Antibody swaps against a Roadblock/LC7 domain

Target, a Roadblock/LC7 domain-containing protein from Actinomycetota: MNGSREDRMSEILRDLRADSPGVEAAVLVSSDAMPLASELGDSMDEELLSAMASSLVASGERVARDLSRGSLDQVYLRGEEGDLVVVRVNDDALLACVVNNQARMGMTLLEVNRCAARLSEII

Starting antibody Fv: VH: QVQLQQSAAELARPGASVKMSCKASGYDFTKYIMHWVKQRPGQGLEWIGYIFPQVGFIEYNQNFKDKTTLTADKSSSTAYMQLNSLTSEDSAVYYCAREDDDGYFDYWGQGTLVTVSA VL: DIVLTQSPASLAVSLGQRATISCRASESLKYGSYDSLNWFQQTPGQPPKLLIYGASNLGSGVPARFSGSGSGTDFSLNIHPMEEDDTAMYFCQQGARDPLTFGGGTKLEIK

In silico complex, binder last:
């Protein structure tokens, strides 16, 4: 039997974390807020992260629409101890990444967006 | 072929501002990071900062945060750097450089010479 | 900020001989499993040209007489055999941590 599509998605997320050591967690989330694949750090809750990412995007879409900014492209949340980046993969999925303070953020954003592009080809 | 074409040399007075350009061709400008690097005559290289045009993300070296402003125009595939409140310490050649997929500077512009004199 | 210390500051090497330039980092340059240390060549009036990336990988179109080695904090650029066109400034550069930084440079000349 061939590997699952889920195995391919997980491999792509592992590549992201290997190429971006500041990425502590990554989760691919369906349009109905279900995790499709993940690469998590210690003590992270896959379902909770998926729900939080989906909630941020829903709020961001409302804000973007109400302020006439077009369709939401990504959400970037900067905290004192690290960041969260959520990008749209396609109409059916989101990629959420937890990023620590050690990240080169420009390179991390580049790698996250390239990861989203790879995922969009298989979802 | 990838090319980065920088604007002409600038001669300026102390206290003025200059804005230089770096026009990219031969690749998708929005999908790569564009860096700026300073080199004073006979001296080493100093990293200024970068812009990622796809998302408009900008990062500065702290030493340049109040001196420089980085922008990009996606429609013309052009990155810009503005230097403010010029002093003689700003007299240098300024390069743009593209960061490749593997995180290194694979293409450089020819440099823009800025000369600040009274 | 990560300080890169190059040595020597100046080096003269006979044609056909080996030139070795070292670069020491004040902190590890590991970024994941990758050593983010690059080497550049610069001739007068020209922009820098990439020679080596990731400590040991040859840049596109760079002759095999250039090689890089090292890991963590200690790195070397080797040129063997030394040729006329290799007279230039050489810089190491780290991409592991912002702000990106360069070594002070090494002037390489034909003896």
């Amino acid at each position: 039997m061939n590997g699952s599509r889920e195995d391919r998605m997980s491999e792509i997320l592992r590549d992201l974390r290997a190429d971006s050591p500041g990425v502590e967690a990554a989760v691919l989330v369906s349009s109905d807020a279900m995790p499709l694949a993940s690469e998590l750090g210690d003590s992270m809750d896959e379902e909770l992260l998926s729900a939080m990412a989906s909630s941020l995007v829903a709020s961001g879409e409302r804000v973007a629409r109400d302020l006439s900014r077009g369709s939401l492209d990504q959400v970037y949340l900067r905290g004192e101890e690290g960041d969260l980046v959520v990008v749209r993969v396609n109409d059916d999925a989101l990629l959420a990444c937890v990023v620590n303070n050690q990240a080169r953020m420009g390179m991390t954003l580049l790698e996250v967006n390239r990861c989203a592009a790879r995922l969009s080809e298989i979802i | 072929q990838v090319q980065l074409q920088q604007s002409a040399a600038e001669l300026a007075r102390p206290g003025a501002s200059v804005k230089m350009s770096c026009k990219a061709s031969g690749y998708d400008f929005t999908k790569y990071i564009m860096h700026w690097v300073k080199q004073r005559p006979g001296q080493g290289l100093e990293w200024i900062g970068y812009i990622f045009p796809q998302v408009g993300f900008i990062e500065y070296n702290q030493n340049f945060k109040d001196k420089t402003t980085l922008t990009a125009d996606k429609s013309s595939s052009t990155a810009y750097m503005q230097l403010n409140s010029l002093t003689s310490e700003d007299s240098a050649v300024y390069y743009c450089a593209r960061e490749d997929d593997d995180g290194y500077f694979d293409y450089w512009g020819q440099g823009t010479l800025v000369t600040v004199s009274a | 900020d990560i300080v890169l210390t190059q040595s020597p500051a100046s080096l003269a090497v006979s044609l056909g001989q080996r030139a070795t330039i070292s670069c020491r980092a004040s902190e590890s340059l590991k970024y994941g499993s990758y050593d983010s240390l690059n080497w550049f060549q610069q001739t007068p009036g020209q922009p820098p040209k990439l020679l080596i990336y990731g400590a040991s990988n040859l840049g596109s179109g760079v002759p095999a007489r250039f090689s890089g080695s090292g890991s963590g904090t200690d790195f070397s650029l080797n040129i063997h055999p030394m040729e006329e066109d290799d007279t230039a400034m050489y810089f190491c550069q780290q991409g592991a941590r912002d702000p990106l930084t360069f070594g002070g440079g090494t002037k390489l000349e034909i003896k």

The site centres on the target's helical stretch from Met105 to Arg114, with Arg104, Pro21 and Gln74 in nearby loops. Numbering runs sequentially along each chain, following no antibody scheme. All structures and binding effects here are computed rather than measured, and may be mistaken. Each step modifies the incumbent, the best design so far.

1. Suppose someone swaps in heavy-chain Phe57→Asp and light-chain Gly32→Asp. Is that an upgrade for binding? Result: no, a predicted downgrade. In CDR-H2, Phe57 lies against the target's Tyr76, Met105, Gly106 and Leu109, while Asp57 reaches only Leu109. A small, charged side chain probably suits this greasy patch poorly. Light-chain position 32, in CDR-L1, also loses its faint touch on target Pro21.

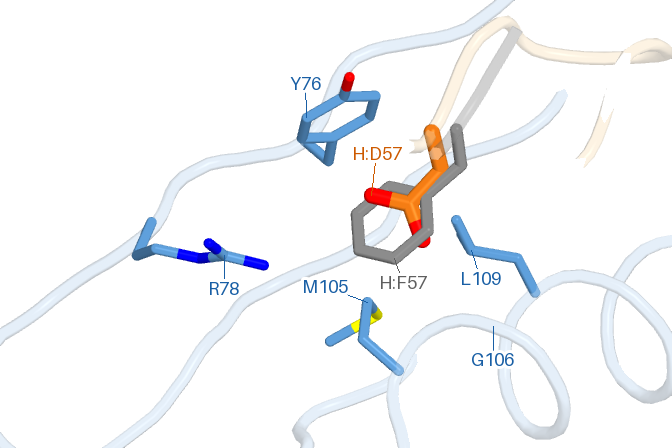
Heavy-chain Phe57→Asp beside target Tyr76, Met105, Gly106 and Leu109, with the old side chain gray, the new one orange and the target's residues blue. Dashes in these pictures mark polar contacts in a single prediction; a bond that most other predictions lack is treated as absent in the text.

2. Are heavy-chain Val55→Gln, light-chain Tyr31→Gln and light-chain Gly95→Gln expected to enhance or reduce affinity? Result: expected to reduce it sharply. In the incumbent, Val55 (CDR-H2) rests on target Gln74, Tyr31 (CDR-L1) rests on target Pro21, and the backbone of Gly95 (CDR-L3) hydrogen-bonds to target Arg104. The variant has no dependable placement, so the blame cannot be divided.

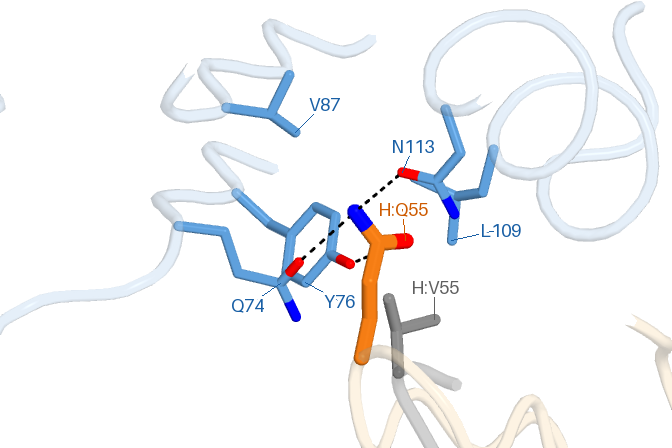
Heavy-chain Val55→Gln near target Gln74, Tyr76 and Leu109.

3. Relative to the incumbent, would heavy-chain Asp101→Lys and light-chain Gly95→Asn raise or lower binding? Result: neither; predicted binding is about the same. Lys101, in CDR-H3, gives up the salt bridge to target Arg114 but still lies against it, which suggests the bridge is dispensable. Asn95 keeps the backbone hydrogen bond to target Arg104.

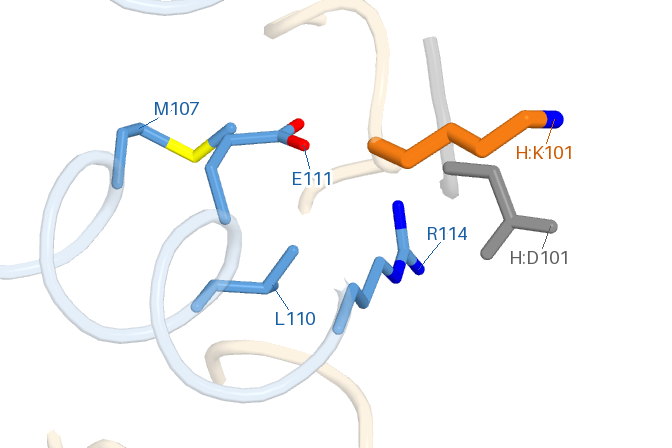
Heavy-chain Asp101→Lys near target Leu110, Glu111 and Arg114.

4. Would heavy-chain Lys31→Gln with light-chain Ala96→Phe and Leu100→Glu be an upgrade? Result: no, a large predicted downgrade. Lys31, in CDR-H1, makes a backbone hydrogen bond to target Arg114. In CDR-L3, Ala96 grazes target Arg104 and Leu100 presses against it. Added bulk and lost nonpolar contact may disturb that arginine's surroundings, but the variant's position is too uncertain to tell.

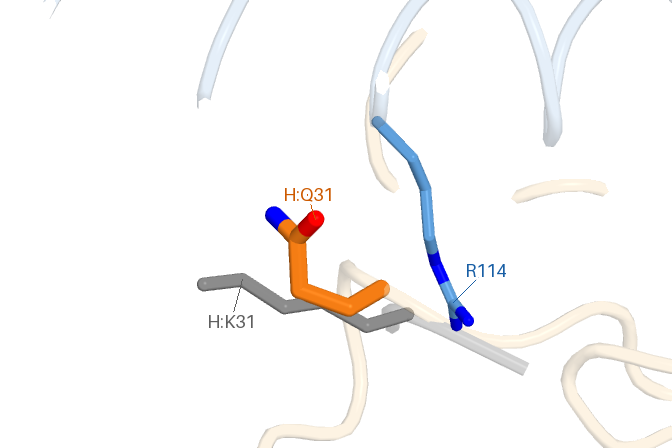
Heavy-chain Lys31→Gln beside target Arg114.

5. Are heavy-chain Asp100→Ser and Asp101→Phe expected to be affinity-enhancing or affinity-reducing? Result: expected to be neither. Ser100 brushes target Met107, where Asp100 has no lasting contact. Phe101 trades the salt bridge for packing against target Leu110 and Arg114, perhaps a roughly even exchange.

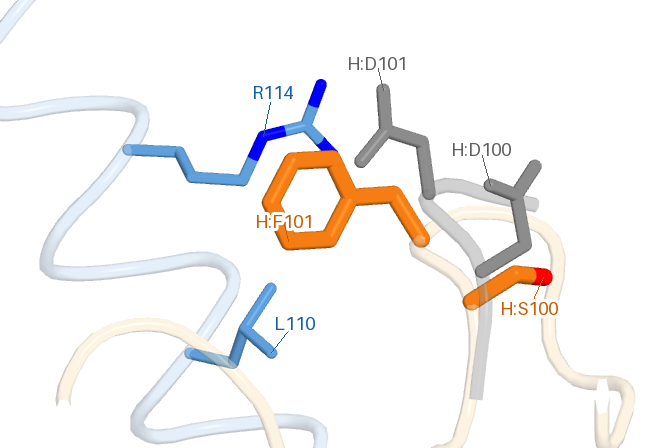
Heavy-chain Asp101→Phe and Asp100→Ser, with target Leu110 and Arg114.

6. Would heavy-chain Glu99→Tyr and Asp101→Tyr, with light-chain Gly32→Leu, raise or lower binding? Result: lower it greatly, by prediction. No reliable complex emerges. Glu99, in CDR-H3, forms a salt bridge with target Arg104 and touches target Met107, and tyrosine cannot supply its charge. Since heavy-chain position 101 has just tolerated a ring, Glu99→Tyr is the likelier culprit, although light-chain Leu32, replacing a glycine near target Pro21, may contribute.

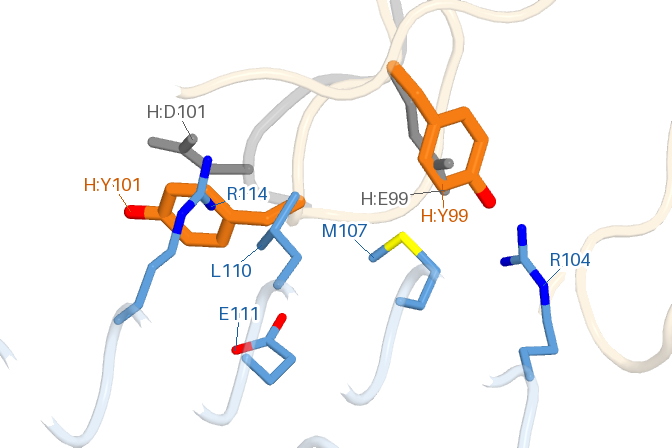
Heavy-chain Asp101→Tyr and Glu99→Tyr, laid onto the earlier design's pose, with target Arg104, Met107, Leu110 and Arg114.

7. Suppose heavy-chain Tyr32→Lys and light-chain Asp98→Asn go in. Is that an upgrade? Result: no, a predicted downgrade, with the docking left uncertain. Tyr32, in CDR-H1, only skims target Leu110 and Arg114, whereas Asp98, in CDR-L3, forms a salt bridge with target Arg104. Asparagine keeps the shape without the charge, a plausible cause of the loss.

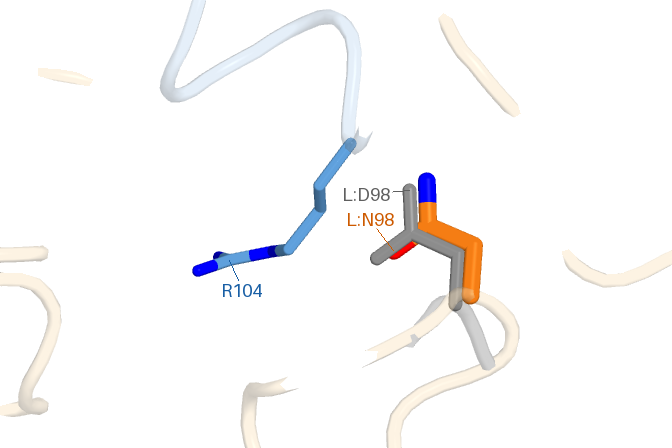
Light-chain Asp98→Asn beside target Arg104.

8. Should light-chain Gly95→Gln and Asp98→Lys enhance or reduce affinity? Result: expected to reduce it severely. Both original residues bond to target Arg104, and the variant finds no convincing fit. Lys98 would bring a positive charge toward that arginine, probably repelling it. Gln95 also appears in step 2, so it may share responsibility.

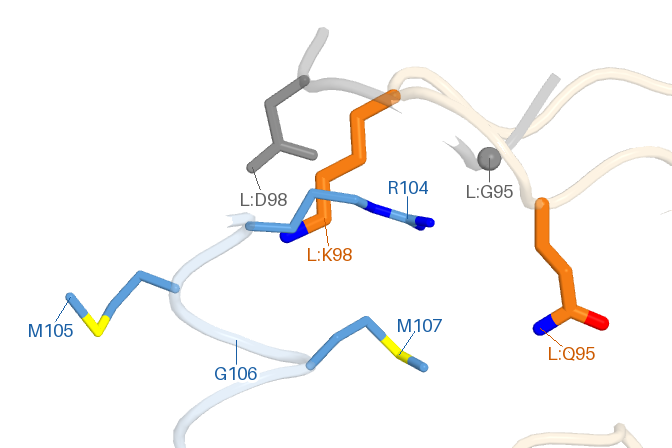
Light-chain Asp98→Lys and Gly95→Gln near target Arg104, Met105, Gly106 and Met107.

9. Relative to the incumbent, would heavy-chain Phe57→Tyr and light-chain Gly95→Tyr raise or lower binding? Result: raise it, as modelled, and both swaps carry forward. Tyr57 preserves the ring's packing and adds a hydrogen bond to Arg78, on a target strand. Tyr95 retains the backbone bond to target Arg104. The added hydroxyl at heavy-chain 57 could explain the gain, though neither swap is tested alone.

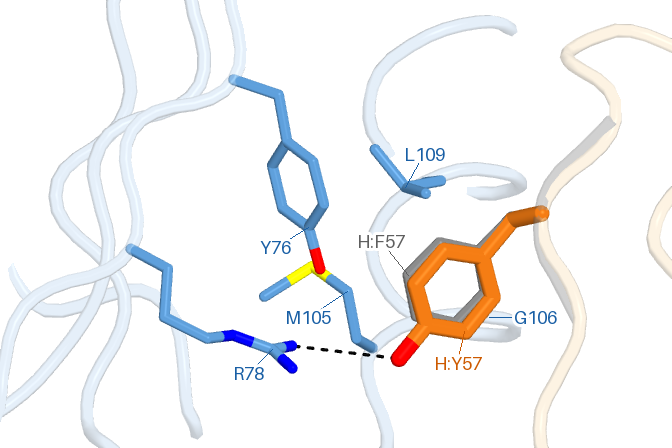
Heavy-chain Phe57→Tyr among target Tyr76, Arg78, Met105, Gly106 and Leu109.

10. Would heavy-chain Tyr50→Phe with light-chain Gly32→Ser and Leu100→Tyr be an upgrade? Result: no, a steep predicted downgrade, with no trustworthy placement. Tyr50, in CDR-H2, rests on target Gly106 and hydrogen-bonds to its backbone, which phenylalanine's side chain cannot do. Losing a polar group here may matter, but so may crowding target Arg104 with light-chain Tyr100 or replacing the flexible Gly32.

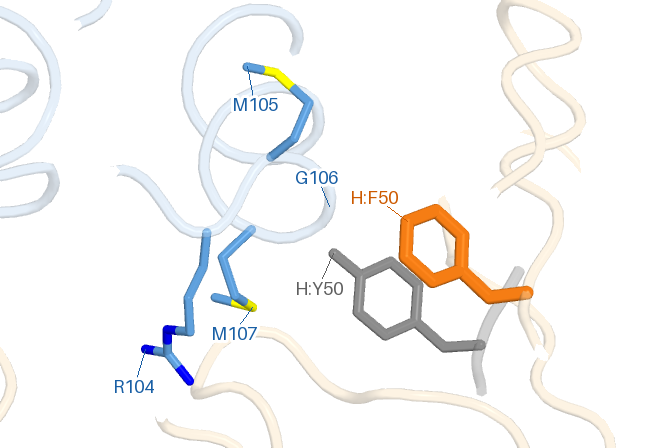
Heavy-chain Tyr50→Phe near target Arg104 and Gly106.

11. Are heavy-chain Tyr50→Glu and Asp102→Lys expected to enhance or reduce affinity? Result: expected to enhance it, and this pair joins the incumbent. Glu50 exchanges the contacts with target Gly106 for a salt bridge to target Arg104, and heavy-chain Val55 now also reaches target Leu109. Position 102, in CDR-H3, has no stable contact before or after. The extra acid beside the arginine therefore seems the likelier contributor.

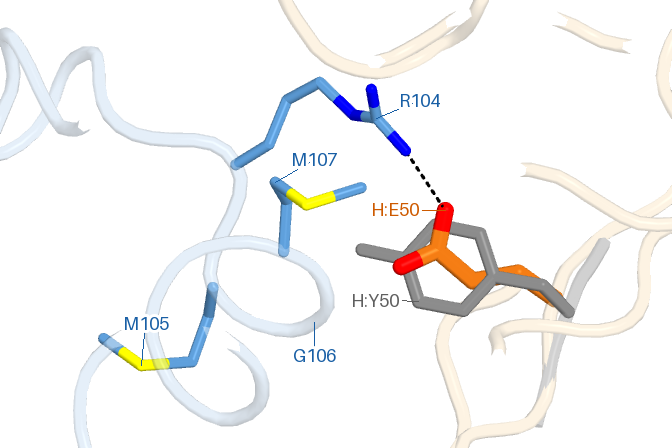
Heavy-chain Tyr50→Glu near target Arg104 and Gly106.

12. Would light-chain Tyr95→Asp, Asp98→Glu and Leu100→Tyr raise or lower binding? Result: lower it by a wide margin, in the prediction. Asp95 gains a salt bridge to target Arg104, and light-chain Tyr31 gains contacts there too. However, Glu98 loses its bridge and merely grazes target Gly106, while Tyr100 hardly meets the arginine. Heavy-chain Glu50 loses its bridge as well, and heavy-chain Val55 and Asp101 shed packing contacts. Geometry around Arg104 apparently matters as much as charge.

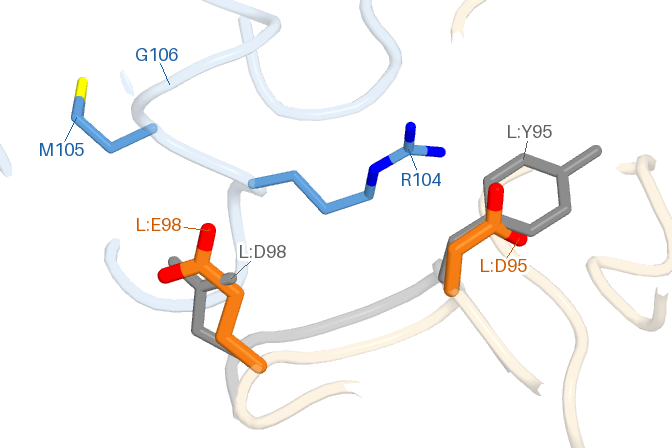
Light-chain Tyr95→Asp and Asp98→Glu, with target Arg104, Met105 and Gly106.

13. Suppose someone swaps in heavy-chain Asp100→Glu with light-chain Tyr34→Thr and Tyr95→Ala. Is that an upgrade? Result: yes, a predicted upgrade, and all three are kept. Position 100 goes from brushing target Met107 to a backbone hydrogen bond with target Arg114. Thr34, in CDR-L1, drops a faint contact with target Asp19, and Ala95 keeps the backbone bond to target Arg104. Heavy-chain Asp101 leaves target Arg114, but heavy-chain Lys102 now pairs with target Glu111, and light-chain Tyr31 hydrogen-bonds to that glutamate and packs against target Met107. The loops seem to resettle, with no single swap earning the credit.

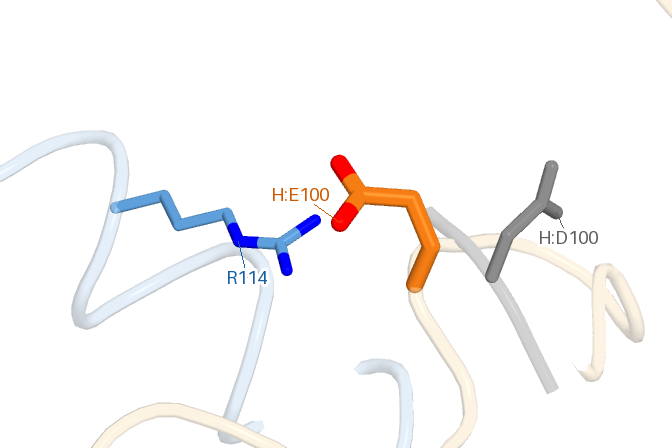
Heavy-chain Asp100→Glu beside target Arg114.

14. Are heavy-chain Asp101→Ile and light-chain Ala95→Gly expected to be enhancing or reducing? Result: expected to be neither, so the incumbent stays. Ile101 removes a like-charge encounter with target Glu111 and nestles against target Leu110, Glu111 and Arg114. Gly95 keeps the backbone bond to target Arg104. Heavy-chain Lys31 regains its bond to target Arg114, but heavy-chain Glu100 and Lys102 lose their new interactions, so gains and losses may cancel.

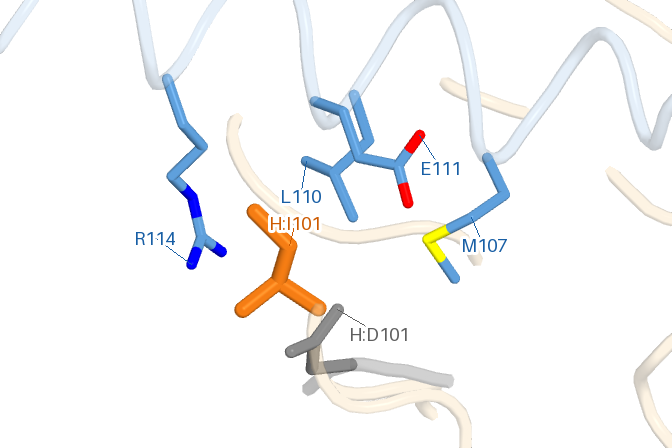
Heavy-chain Asp101→Ile near target Met107, Leu110, Glu111 and Arg114.

The best design comes from step 13 and is predicted to bind far better than the start, with a confidently modelled interface. It carries heavy-chain Tyr50→Glu, Phe57→Tyr, Asp100→Glu and Asp102→Lys, plus light-chain Tyr34→Thr and Gly95→Ala.

Final sequence: VH: QVQLQQSAAELARPGASVKMSCKASGYDFTKYIMHWVKQRPGQGLEWIGEIFPQVGYIEYNQNFKDKTTLTADKSSSTAYMQLNSLTSEDSAVYYCAREEDKGYFDYWGQGTLVTVSA VL: DIVLTQSPASLAVSLGQRATISCRASESLKYGSTDSLNWFQQTPGQPPKLLIYGASNLGSGVPARFSGSGSGTDFSLNIHPMEEDDTAMYFCQQAARDPLTFGGGTKLEIK

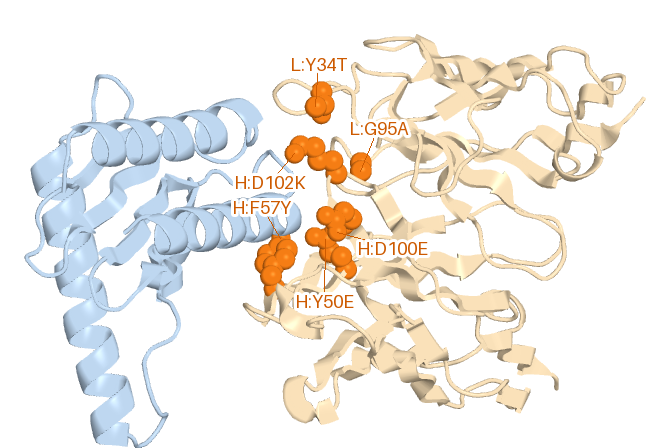
The whole final complex, with the target pale blue, the binder pale orange and side chains that differ from the start as orange spheres.

What does this target want? The predictions favor surrounding its Arg104 with well-placed acids, namely heavy-chain Glu50 and Glu99 and light-chain Asp98, supported by light-chain Leu100. The backbone at light-chain 95 also bonds to this arginine and accepts side chains from glycine to tyrosine.

Along the target's helix, they favor nonpolar cover for Met105, Gly106, Met107, Leu109 and Leu110, supplied by heavy-chain Ile33, Phe52, Val55 and a ring at 57. Tyrosine serves there, although its bond to target Arg78 does not persist in the final model. Target Glu111 takes polar partners in heavy-chain Lys102 and light-chain Tyr31, while heavy-chain 101 tolerates both charged and greasy residues.

The predictions discourage replacing heavy-chain Glu99, putting aspartate at heavy-chain 57, neutralizing, reversing or lengthening light-chain Asp98, and exchanging light-chain Leu100 for glutamate or tyrosine. Each warning comes from combined swaps, so each remains an inference.